# Mutating a minibinder against a PqqD family protein

The target was a PqqD family protein from Ignavibacteriota.

Target sequence: MPQLNLLELISDDLIPVRKVQHEIINNFVVLKFKNSKKGFIDKLFFKNKKEVTYKIDLDEIGSFIWLLIDGKKSVNSLINFTSEKFGEKVEPVDQRVKLFLKQMNDNHLIILFKKEENKSINS

Starting binder sequence: MELKLIKVISPTEWEFEAEFEGKRIRVNIELEELKSGNPDAKIYVIRIYGLDDPEVKDGFNMTKSATLVLEVKNLEEAIKYAKLLIEDVFGN

Predicted structure:
Amino acid sequence: MPQLNLLELISDDLIPVRKVQHEIINNFVVLKFKNSKKGFIDKLFFKNKKEVTYKIDLDEIGSFIWLLIDGKKSVNSLINFTSEKFGEKVEPVDQRVKLFLKQMNDNHLIILFKKEENKSINS
Amino acid sequence: MELKLIKVISPTEWEFEAEFEGKRIRVNIELEELKSGNPDAKIYVIRIYGLDDPEVKDGFNMTKSATLVLEVKNLEEAIKYAKLLIEDVFGN
């Protein structure tokens, strides 16, 4: 299906960097942030809003991956660590980790950084 | 979309369910008691969260939720803002 090809867009060499704060609640990561994409809610609610908080609860595997994201480990390293930690539970691990990272990037929770600035991201 | 009332937890707390773009969403709306005693200052806490698990398909589970605290006159207005919040969190 065309969606399996989207995972080829995230190369093993990219390095994720966190963009949002987190808490650990009952050993799971909860991502917290005040501003959604595009600022849509702020525009609609400017007179009546007291406070808005957005949260994303990660499961055990997502929490493990998030906590490994340190701005130094590559996508390939994250895949290898996840495979070693969870084994067959996460297979096919490369596709699933890359999908997770794509979802995180699409929700503005991480950025994907290339290790060397004078190289373009390879497709 | 319409919020379907599924439970009245107390005189000041309600649960609804909605479907938006194929996603099932739980909505909790709670009227906080007035902090200052001002009868026109009704504070509602709106909590939404997704019920469907995207891990079942291809990825790892990420459950989206949001909490909106706002000052509105009544539950009907709180429901309108809950719908807008659902669109912000679960829309494209």

No experiment stands behind these structures or binding outcomes; all are computed predictions.

(1) The first variant carried p.Leu85Tyr, in the binder's first helix, where leucine had packed against target Ile41. Here the mutation sharply lowered predicted binding, and the starting design remained the running best. The binder adopted a different pose, with Tyr85 packing against and hydrogen-bonding to target Tyr54. The larger, polar ring probably did not fit the leucine's space. A new hydrogen bond can be a poor trade if the whole binder must move.

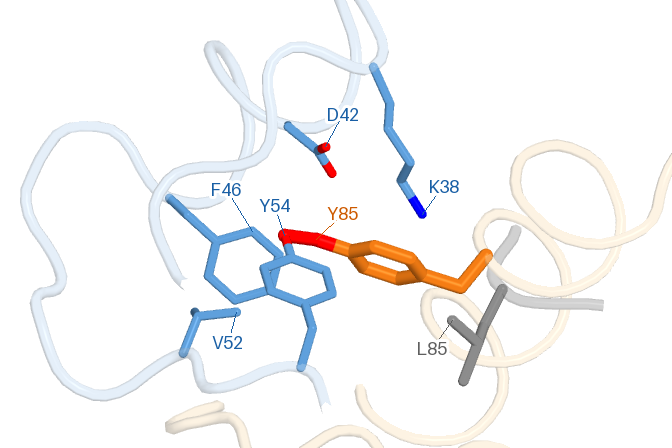
The p.Leu85Tyr site with target Lys38, Asp42, Phe46, Val52 and Tyr54, the old binder overlaid on the new pose (old side chain gray, new orange, target blue). Each close-up shows one of several predicted models, with close polar atoms joined by dashes; the text follows the consensus of the predictions, so the two can differ.

(2) The mutation p.Glu55Ile changed a binder loop residue that had no consistent contact with the target. Once it was made, the binder was predicted to grip about as tightly as the running best, which stayed in place. Isoleucine made no lasting contact either, which likely explains the indifference. Elsewhere, binder Tyr81 lost its hydrogen bond to target Asn48 at no evident cost.

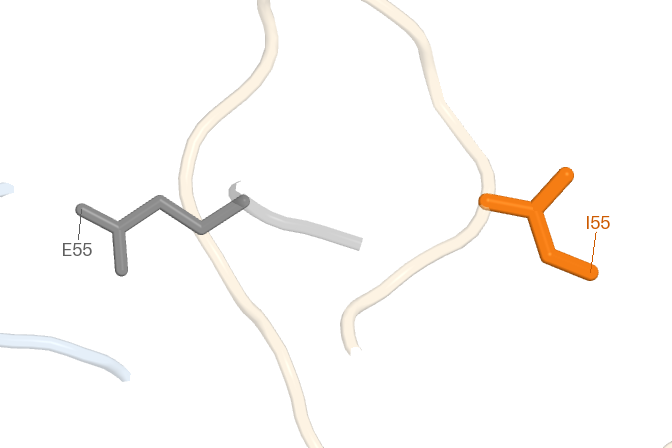
The p.Glu55Ile site, the old binder overlaid on the new pose, with no target residue near enough to draw.

(3) Next came p.Thr63Tyr, in the binder's fifth strand, where threonine had formed a backbone-to-backbone hydrogen bond with target Asp57. The mutation left the design a stronger predicted binder, and it became the running best. Tyr63 kept the backbone bond and also packed against Asp57. Strand pairing uses main-chain atoms, so the side chain was presumably free to add contact.

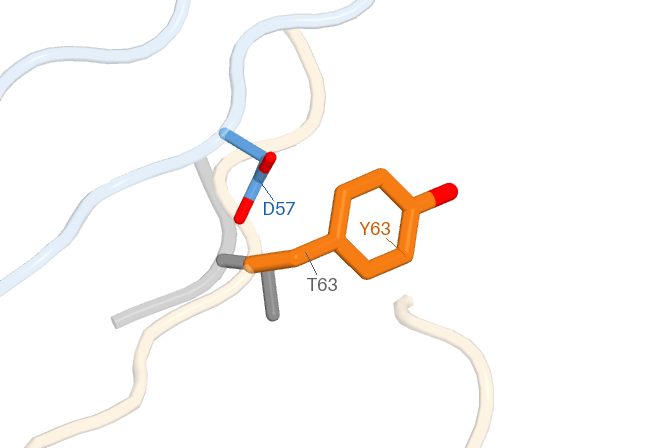
The p.Thr63Tyr site with target Asp57.

(4) This variant combined p.Ala66Gln/p.Glu71Lys/p.Leu85Trp. In the fifth strand, Ala66 had packed on target Tyr54, while Glu71 had backbone hydrogen bonds with target Asn48 and a salt bridge to target Lys50. Helix residue Leu85 had only grazed target Phe45, Val52 and Tyr54. Introducing the three gave a steep decline in predicted binding, and they were discarded. The model could not place the binder reliably. Charge repulsion from Lys50 and crowding at positions 66 and 85 were plausible causes, but could not be separated.

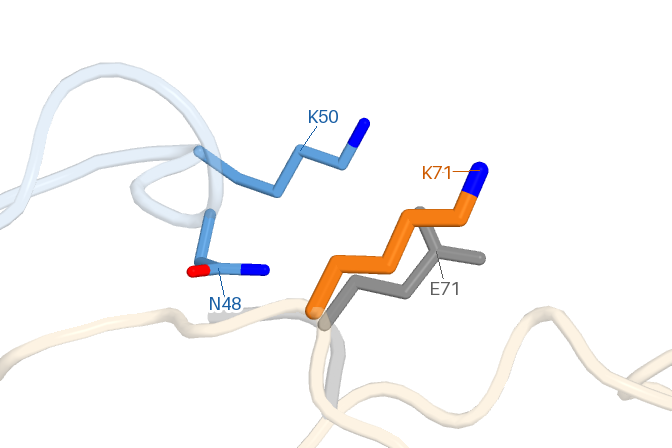
The p.Glu71Lys site with target Asn48 and Lys50, the variant overlaid on the earlier pose.

(5) In p.Asn61Pro/p.Tyr63Lys/p.Asp88Glu, the binder changed in a loop, a strand and a helix. Asn61 had hydrogen-bonded and packed with target Asp59, Tyr63 with target Asp57, and Asp88 had bonded to target Ser36 and Tyr54 while packing on Ile41 and Tyr54. With these applied, predicted binding was enhanced, and all three were carried forward in a new running best.

Pro61 kept only the packing, and Lys63 only the backbone bond. Glu88 retained the Ser36 bond, exchanged the Tyr54 bond for one to the backbone of target Phe40, and packed against Ser36, Phe40, Ile41 and Tyr54. Elsewhere, binder Asp58 lost a backbone bond to target Arg96, and binder Lys64 no longer sat near the like-charged target Lys37. Proline may have stiffened the loop and glutamate offered more reach, but no single mutation could be credited.

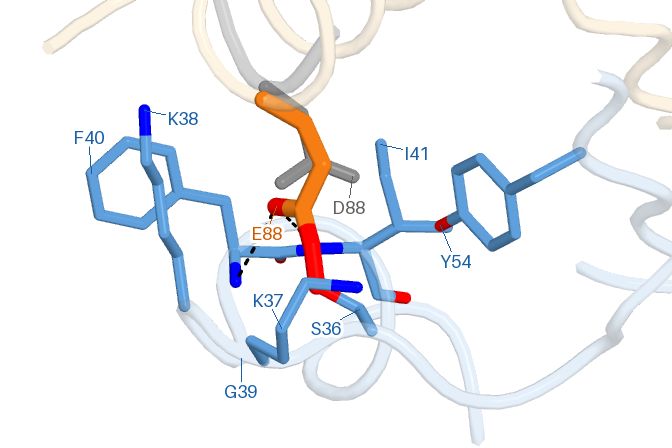
The p.Asp88Glu site with target Ser36, Phe40, Ile41, Tyr54 and neighbors.

(6) The mutation p.Met62Ala shortened a binder loop residue that had nestled among target Ile56, Leu58, Phe100 and Gln103. Per the model, binding moved downward, so methionine stayed. Ala62 only brushed target Ile56, Asp57 and Leu58, and a new backbone bond between binder Pro61 and target Asp59 did not compensate. A methyl group probably left this largely hydrophobic pocket underfilled.

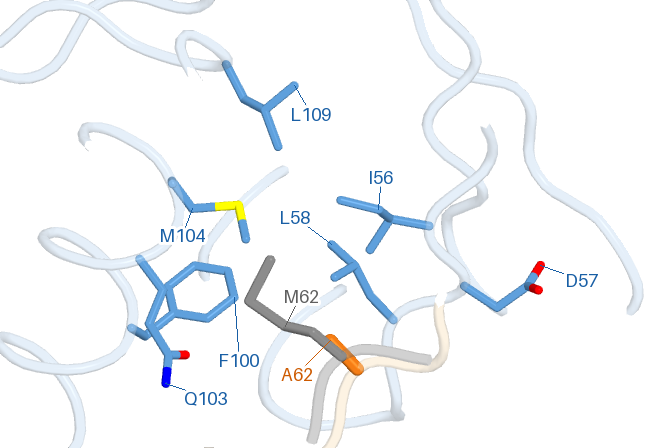
The p.Met62Ala site with target Ile56, Leu58, Phe100, Gln103 and neighbors.

(7) Then came p.Thr67Asn/p.Glu88Asp/p.Asn92Val. Strand residue Thr67 had paired with the backbone of target Thr53, Glu88 had engaged target Ser36, Phe40, Ile41 and Tyr54, and terminal Asn92 had grazed target Lys38. Here the mutations kept predicted binding roughly steady, and the running best stood. Asn67 preserved the pairing, and Asp88 bonded to Ser36 and Tyr54 but lost Phe40. Val92 gained a backbone bond to Lys38 as binder Gly91 lost one. Either acid therefore seemed workable at position 88, cautioning against crediting glutamate alone for the earlier gain.

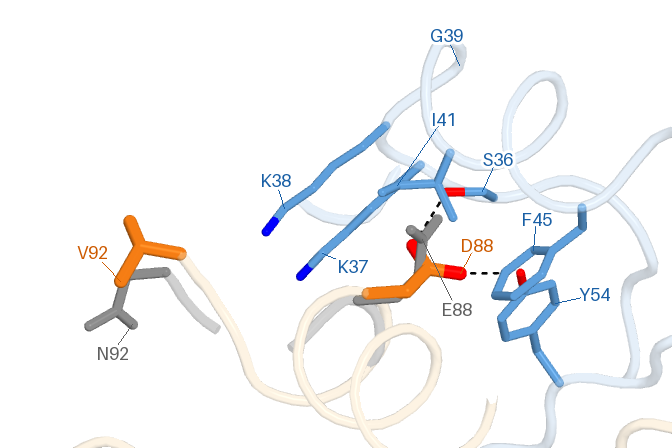
The p.Glu88Asp/p.Asn92Val sites with target Ser36, Lys38, Ile41, Tyr54 and neighbors.

(8) The combination p.Met62Lys/p.Ala66Ile/p.Leu85Met altered three packing residues: Met62 in the target's Ile56, Leu58 and Phe100 pocket, Ala66 against target Tyr54, and Leu85 against target Ile41. Once these were changed, the binder was predicted to grip far more loosely than the running best, and the variant was dropped. No dependable pose emerged. Burying lysine's charge in a greasy pocket would be costly, though the other mutations could also have contributed.

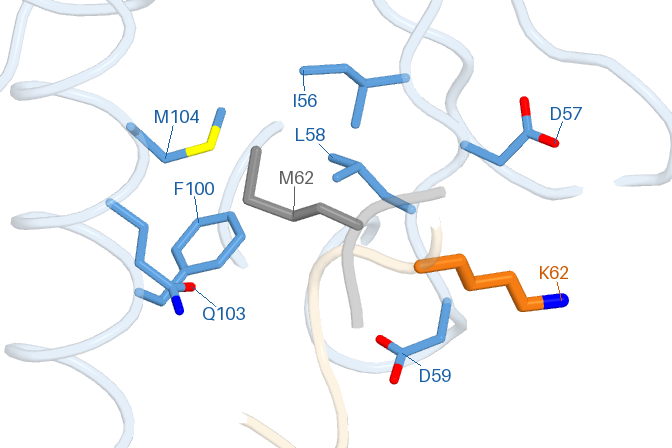
The p.Met62Lys site with target Ile56, Leu58, Phe100, Gln103 and neighbors.

(9) In p.Asp58Asn/p.Ser65Asn/p.Asn92Ser, loop residue Asp58 had lightly touched target Leu99, Phe100 and Gln103, strand residue Ser65 had paired with the backbone of target Lys55, and Asn92 had grazed target Lys38. The mutations left an about equally good predicted binder and were not kept. Asn65 held the pairing, packed on Lys55 and hydrogen-bonded to target Asp57. Asn58 and Ser92 made backbone bonds to target Arg96 and Lys38, respectively. Exposed hydrogen bonds compete with water, which may explain why these additions bought so little.

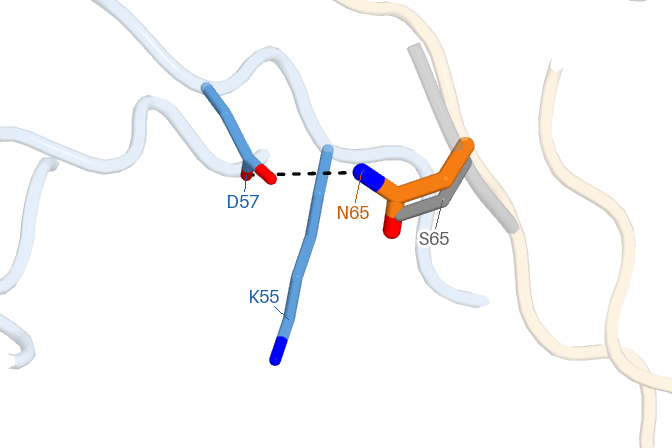
The p.Ser65Asn site with target Lys55 and Asp57.

(10) The variant p.Met62Asn/p.Ser65Trp/p.Thr67His replaced the pocket-filling methionine and two strand residues that had paired with target Lys55 and Thr53. Introducing it brought a large decline in predicted binding, and the running best was retained. The binder's placement became uncertain. Short, polar asparagine probably suited the hydrophobic pocket poorly, and tryptophan may have disturbed the strand, but neither effect was isolated.

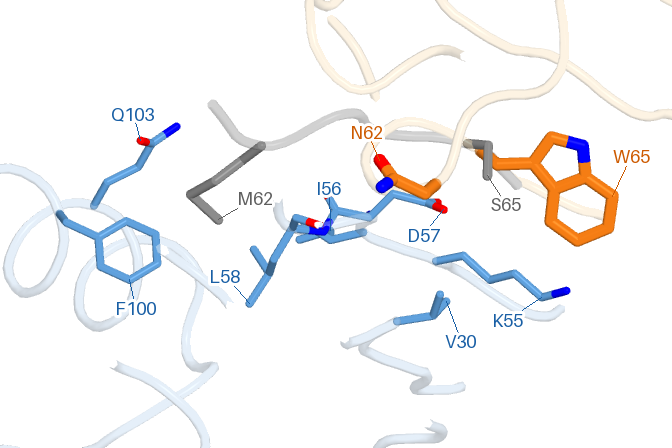
The p.Met62Asn/p.Ser65Trp sites with target Lys55, Ile56, Asp57, Leu58 and Phe100, the variant overlaid on the earlier pose.

(11) Next was p.Phe60Tyr/p.Val72Ile/p.Glu88Phe. Loop residue Phe60 had sat among target Ile61, Ile65, Val90, Arg96, Val97 and Phe100. Strand residue Val72 had skimmed target Asn48, and Glu88 had bonded to target Ser36 and Phe40. With these applied, predicted binding was greatly reduced, and the set was rejected. There was no trustworthy pose to inspect. Chemically, the variant both added a hydroxyl to a hydrophobic site and removed a carboxylate from a hydrogen-bonding one, and either might have hurt.

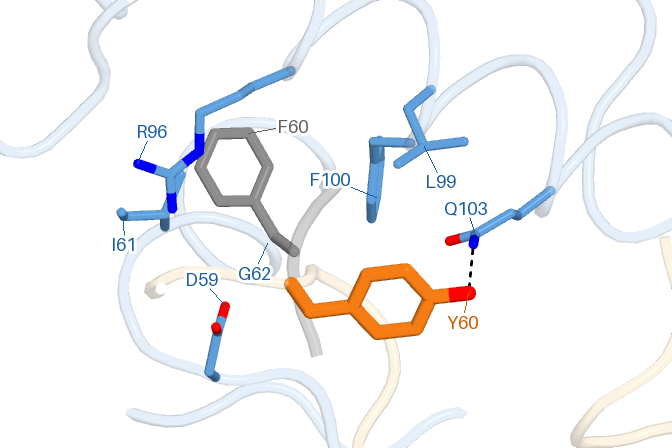
The p.Phe60Tyr site with target Ile61, Arg96, Leu99, Phe100 and neighbors.

(12) In p.Asp58Asn/p.Phe60Tyr/p.Lys63Thr, Asp58 had lain loosely by target Leu99, Phe100 and Gln103, Phe60 had filled its hydrophobic pocket, and Lys63 had paired with target Asp57. Per the model, binding moved far downward from the running best, which was kept. Yet Tyr60 retained the ring's packing partners and bonded to the backbone of target Val90, Thr63 kept the pairing, and Asn58 brushed target Arg96 and Leu99. These contacts did not explain the loss. Burying the hydroxyl, or removing a positive charge near Asp57, might have been responsible.

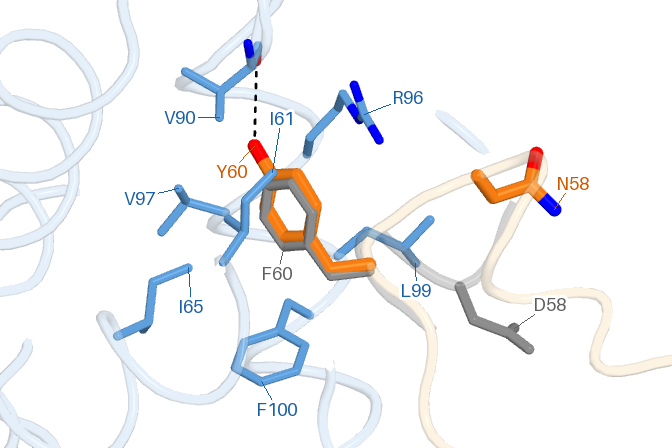
The p.Asp58Asn/p.Phe60Tyr sites with target Ile61, Ile65, Val90, Arg96, Val97, Leu99 and Phe100.

(13) The mutation p.Leu70Ile changed a fifth-strand residue in only glancing contact with target Asn48, Lys49 and Lys50. Here it kept predicted binding about steady and was not adopted. Ile70 still brushed both lysines, while binder Glu88 stopped packing on target Phe40. Swapping similar side chains at so peripheral a position probably changed little.

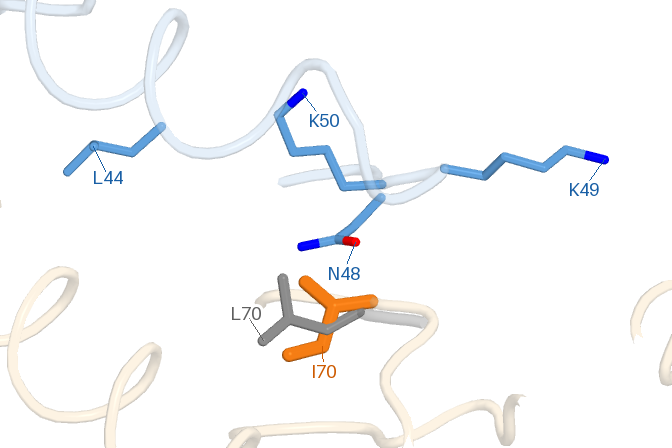
The p.Leu70Ile site with target Leu44, Asn48, Lys49 and Lys50.

(14) The variant p.Phe60Tyr/p.Thr67Asp/p.Leu68Val altered the pocket phenylalanine and two strand residues: Thr67, paired with target Thr53, and Leu68, packed on target Lys49 and Val52. Once it was made, the binder was predicted to grip more loosely than the running best, which stayed. Tyr60 again bonded to the backbone of target Val90, and Asp67 gained a salt bridge to target Lys55. However, Val68 lost Lys49, binder Leu85 lost target Ile41, and binder Glu88 lost target Phe40. Diminished packing or the buried hydroxyl may have outweighed the new polar contacts.

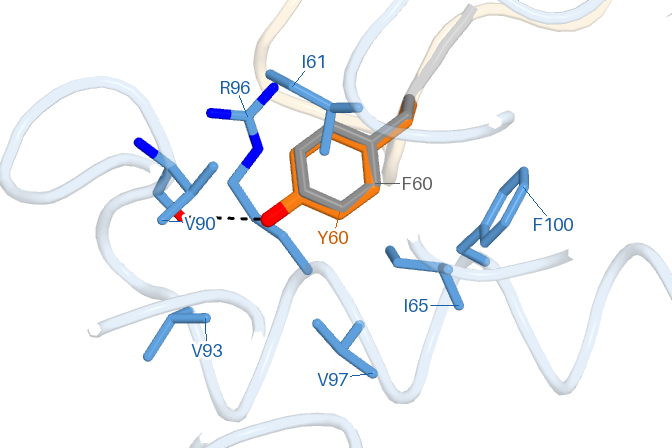
The p.Phe60Tyr site with target Ile61, Ile65, Val90, Arg96, Val97 and Phe100.

(15) The single mutation p.Ser65Ile replaced the strand serine whose backbone had paired with target Lys55. It left a much weaker predicted binder and was discarded. The model found no convincing docked arrangement. Isoleucine generally favors strands, but because asparagine had been tolerated here, a branched, nonpolar side chain probably suited the charged neighborhood of target Lys55 and Asp57 poorly.

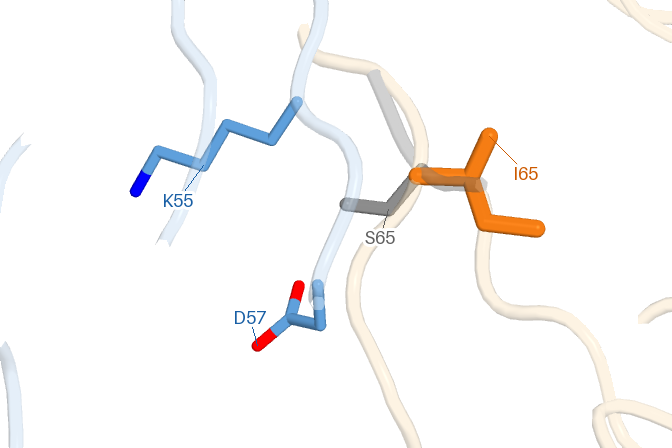
The p.Ser65Ile site with target Lys55 and Asp57, the variant overlaid on the earlier pose.

(16) In p.Met62Trp/p.Glu88Ile/p.Gly91Gln, Met62 had occupied the pocket by target Ile56 and Leu58, Glu88 had bonded to target Ser36 and Phe40, and the backbone of loop residue Gly91 had bonded to target Lys38. Introducing these produced a severe decline in predicted binding, so none was kept. The pose was unreliable. Tryptophan may have overfilled the pocket, and isoleucine could not supply glutamate's side-chain hydrogen bonds, but the cause remained unresolved.

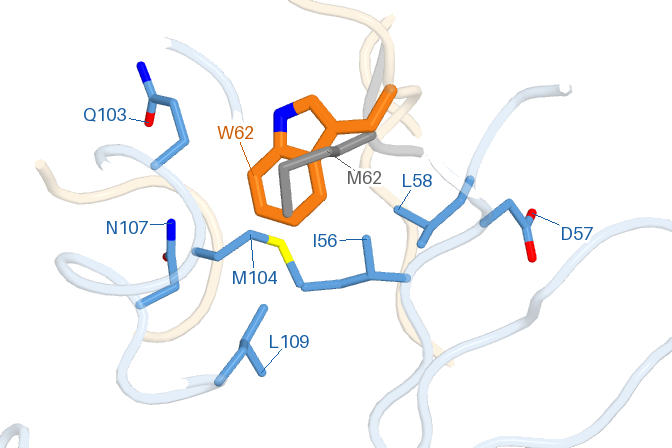
The p.Met62Trp site with target Ile56, Leu58, Gln103, Met104 and neighbors.

(17) The mutation p.Asn92Thr changed the binder's terminal residue, which had just reached target Lys38. With it applied, predicted binding was essentially maintained, and the running best was unchanged. Thr92 made the same faint contact, and binder Asp58 regained a backbone bond to target Arg96. The chain's end was probably too loosely engaged for its side chain to matter much.

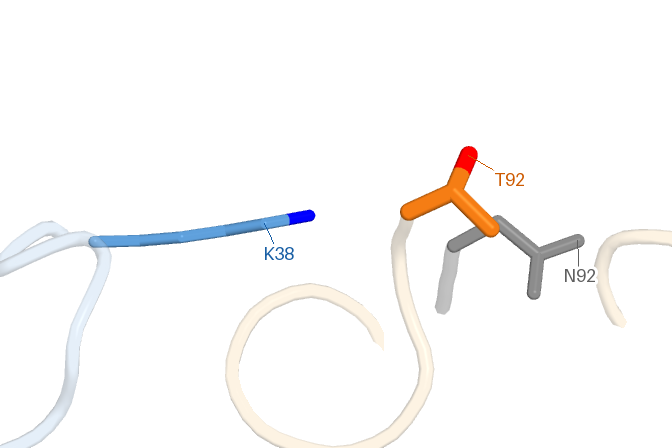
The p.Asn92Thr site with target Lys38.

(18) The variant p.Phe60Tyr/p.Lys63Thr/p.Asn92Gln changed the pocket ring, the strand residue paired with target Asp57, and the terminus beside target Lys38. Per the model, binding moved steeply downward, and the variant was set aside. Tyr60 kept its packing partners without a hydrogen bond to target Val90, Thr63 kept the pairing, and Gln92 made a backbone bond to Lys38. The contacts again offered little explanation. Every variant containing Tyr60 had fared worse, which implicated the hydroxyl, although it was never tested alone.

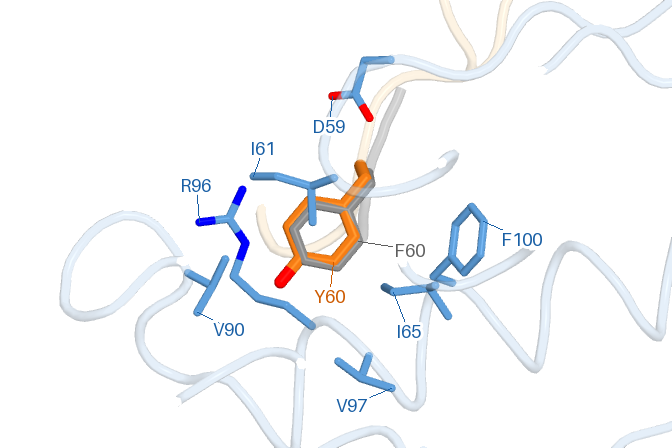
The p.Phe60Tyr site with target Ile61, Ile65, Val90, Arg96, Val97 and Phe100.

The best design overall was variant 5, which differed from the start by p.Asn61Pro/p.Thr63Lys/p.Asp88Glu. It was predicted to bind better than the start, with a confidently modelled interface.

Final binder sequence: MELKLIKVISPTEWEFEAEFEGKRIRVNIELEELKSGNPDAKIYVIRIYGLDDPEVKDGFPMKKSATLVLEVKNLEEAIKYAKLLIEEVFGN

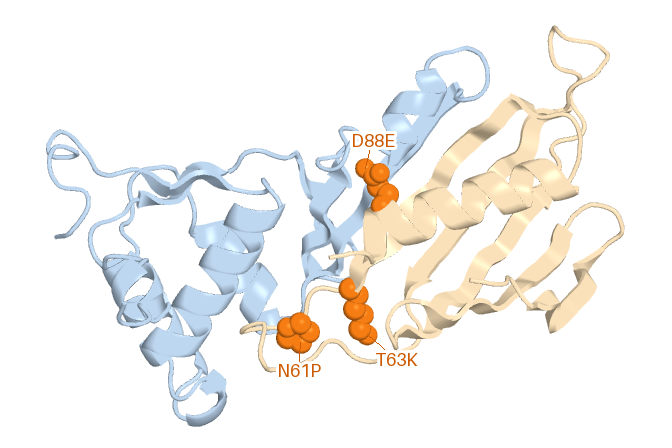
The final complex, with the target pale blue, the binder pale orange and the side chains that differ from the start as orange spheres.

Against this target, the predictions favored two hydrophobic anchors leading into a paired strand. Binder Phe60 sat among target Ile61, Ile65, Val90, Val97 and Phe100, where a ring without a hydroxyl appeared preferable. Binder Met62 lay against target Ile56, Leu58 and Phe100, and seemed to need a long, flexible, nonpolar side chain. Alanine weakened predicted binding, and charged, polar or bulkier replacements appeared only in much poorer combinations.

Binder positions 63, 65, 67, 69 and 71 paired through their backbones with the target from Asp57 to Asn48. The predictions favored tyrosine over threonine at 63, and the best design had lysine there, following Pro61. They supported a small polar residue at 65, and the best design kept Ala66 against target Tyr54 and Glu71 opposite target Lys50. On the binder helix, they favored leucine at 85 near target Ile41 and an acid at 88 near target Ser36.

The clearest changes to avoid were Tyr85, Ile65 and Ala62, each unfavorable on its own. Substitutions at binder positions 55, 70 and 92 made little predicted difference, and extra hydrogen bonds or salt bridges were no guarantee of a better design.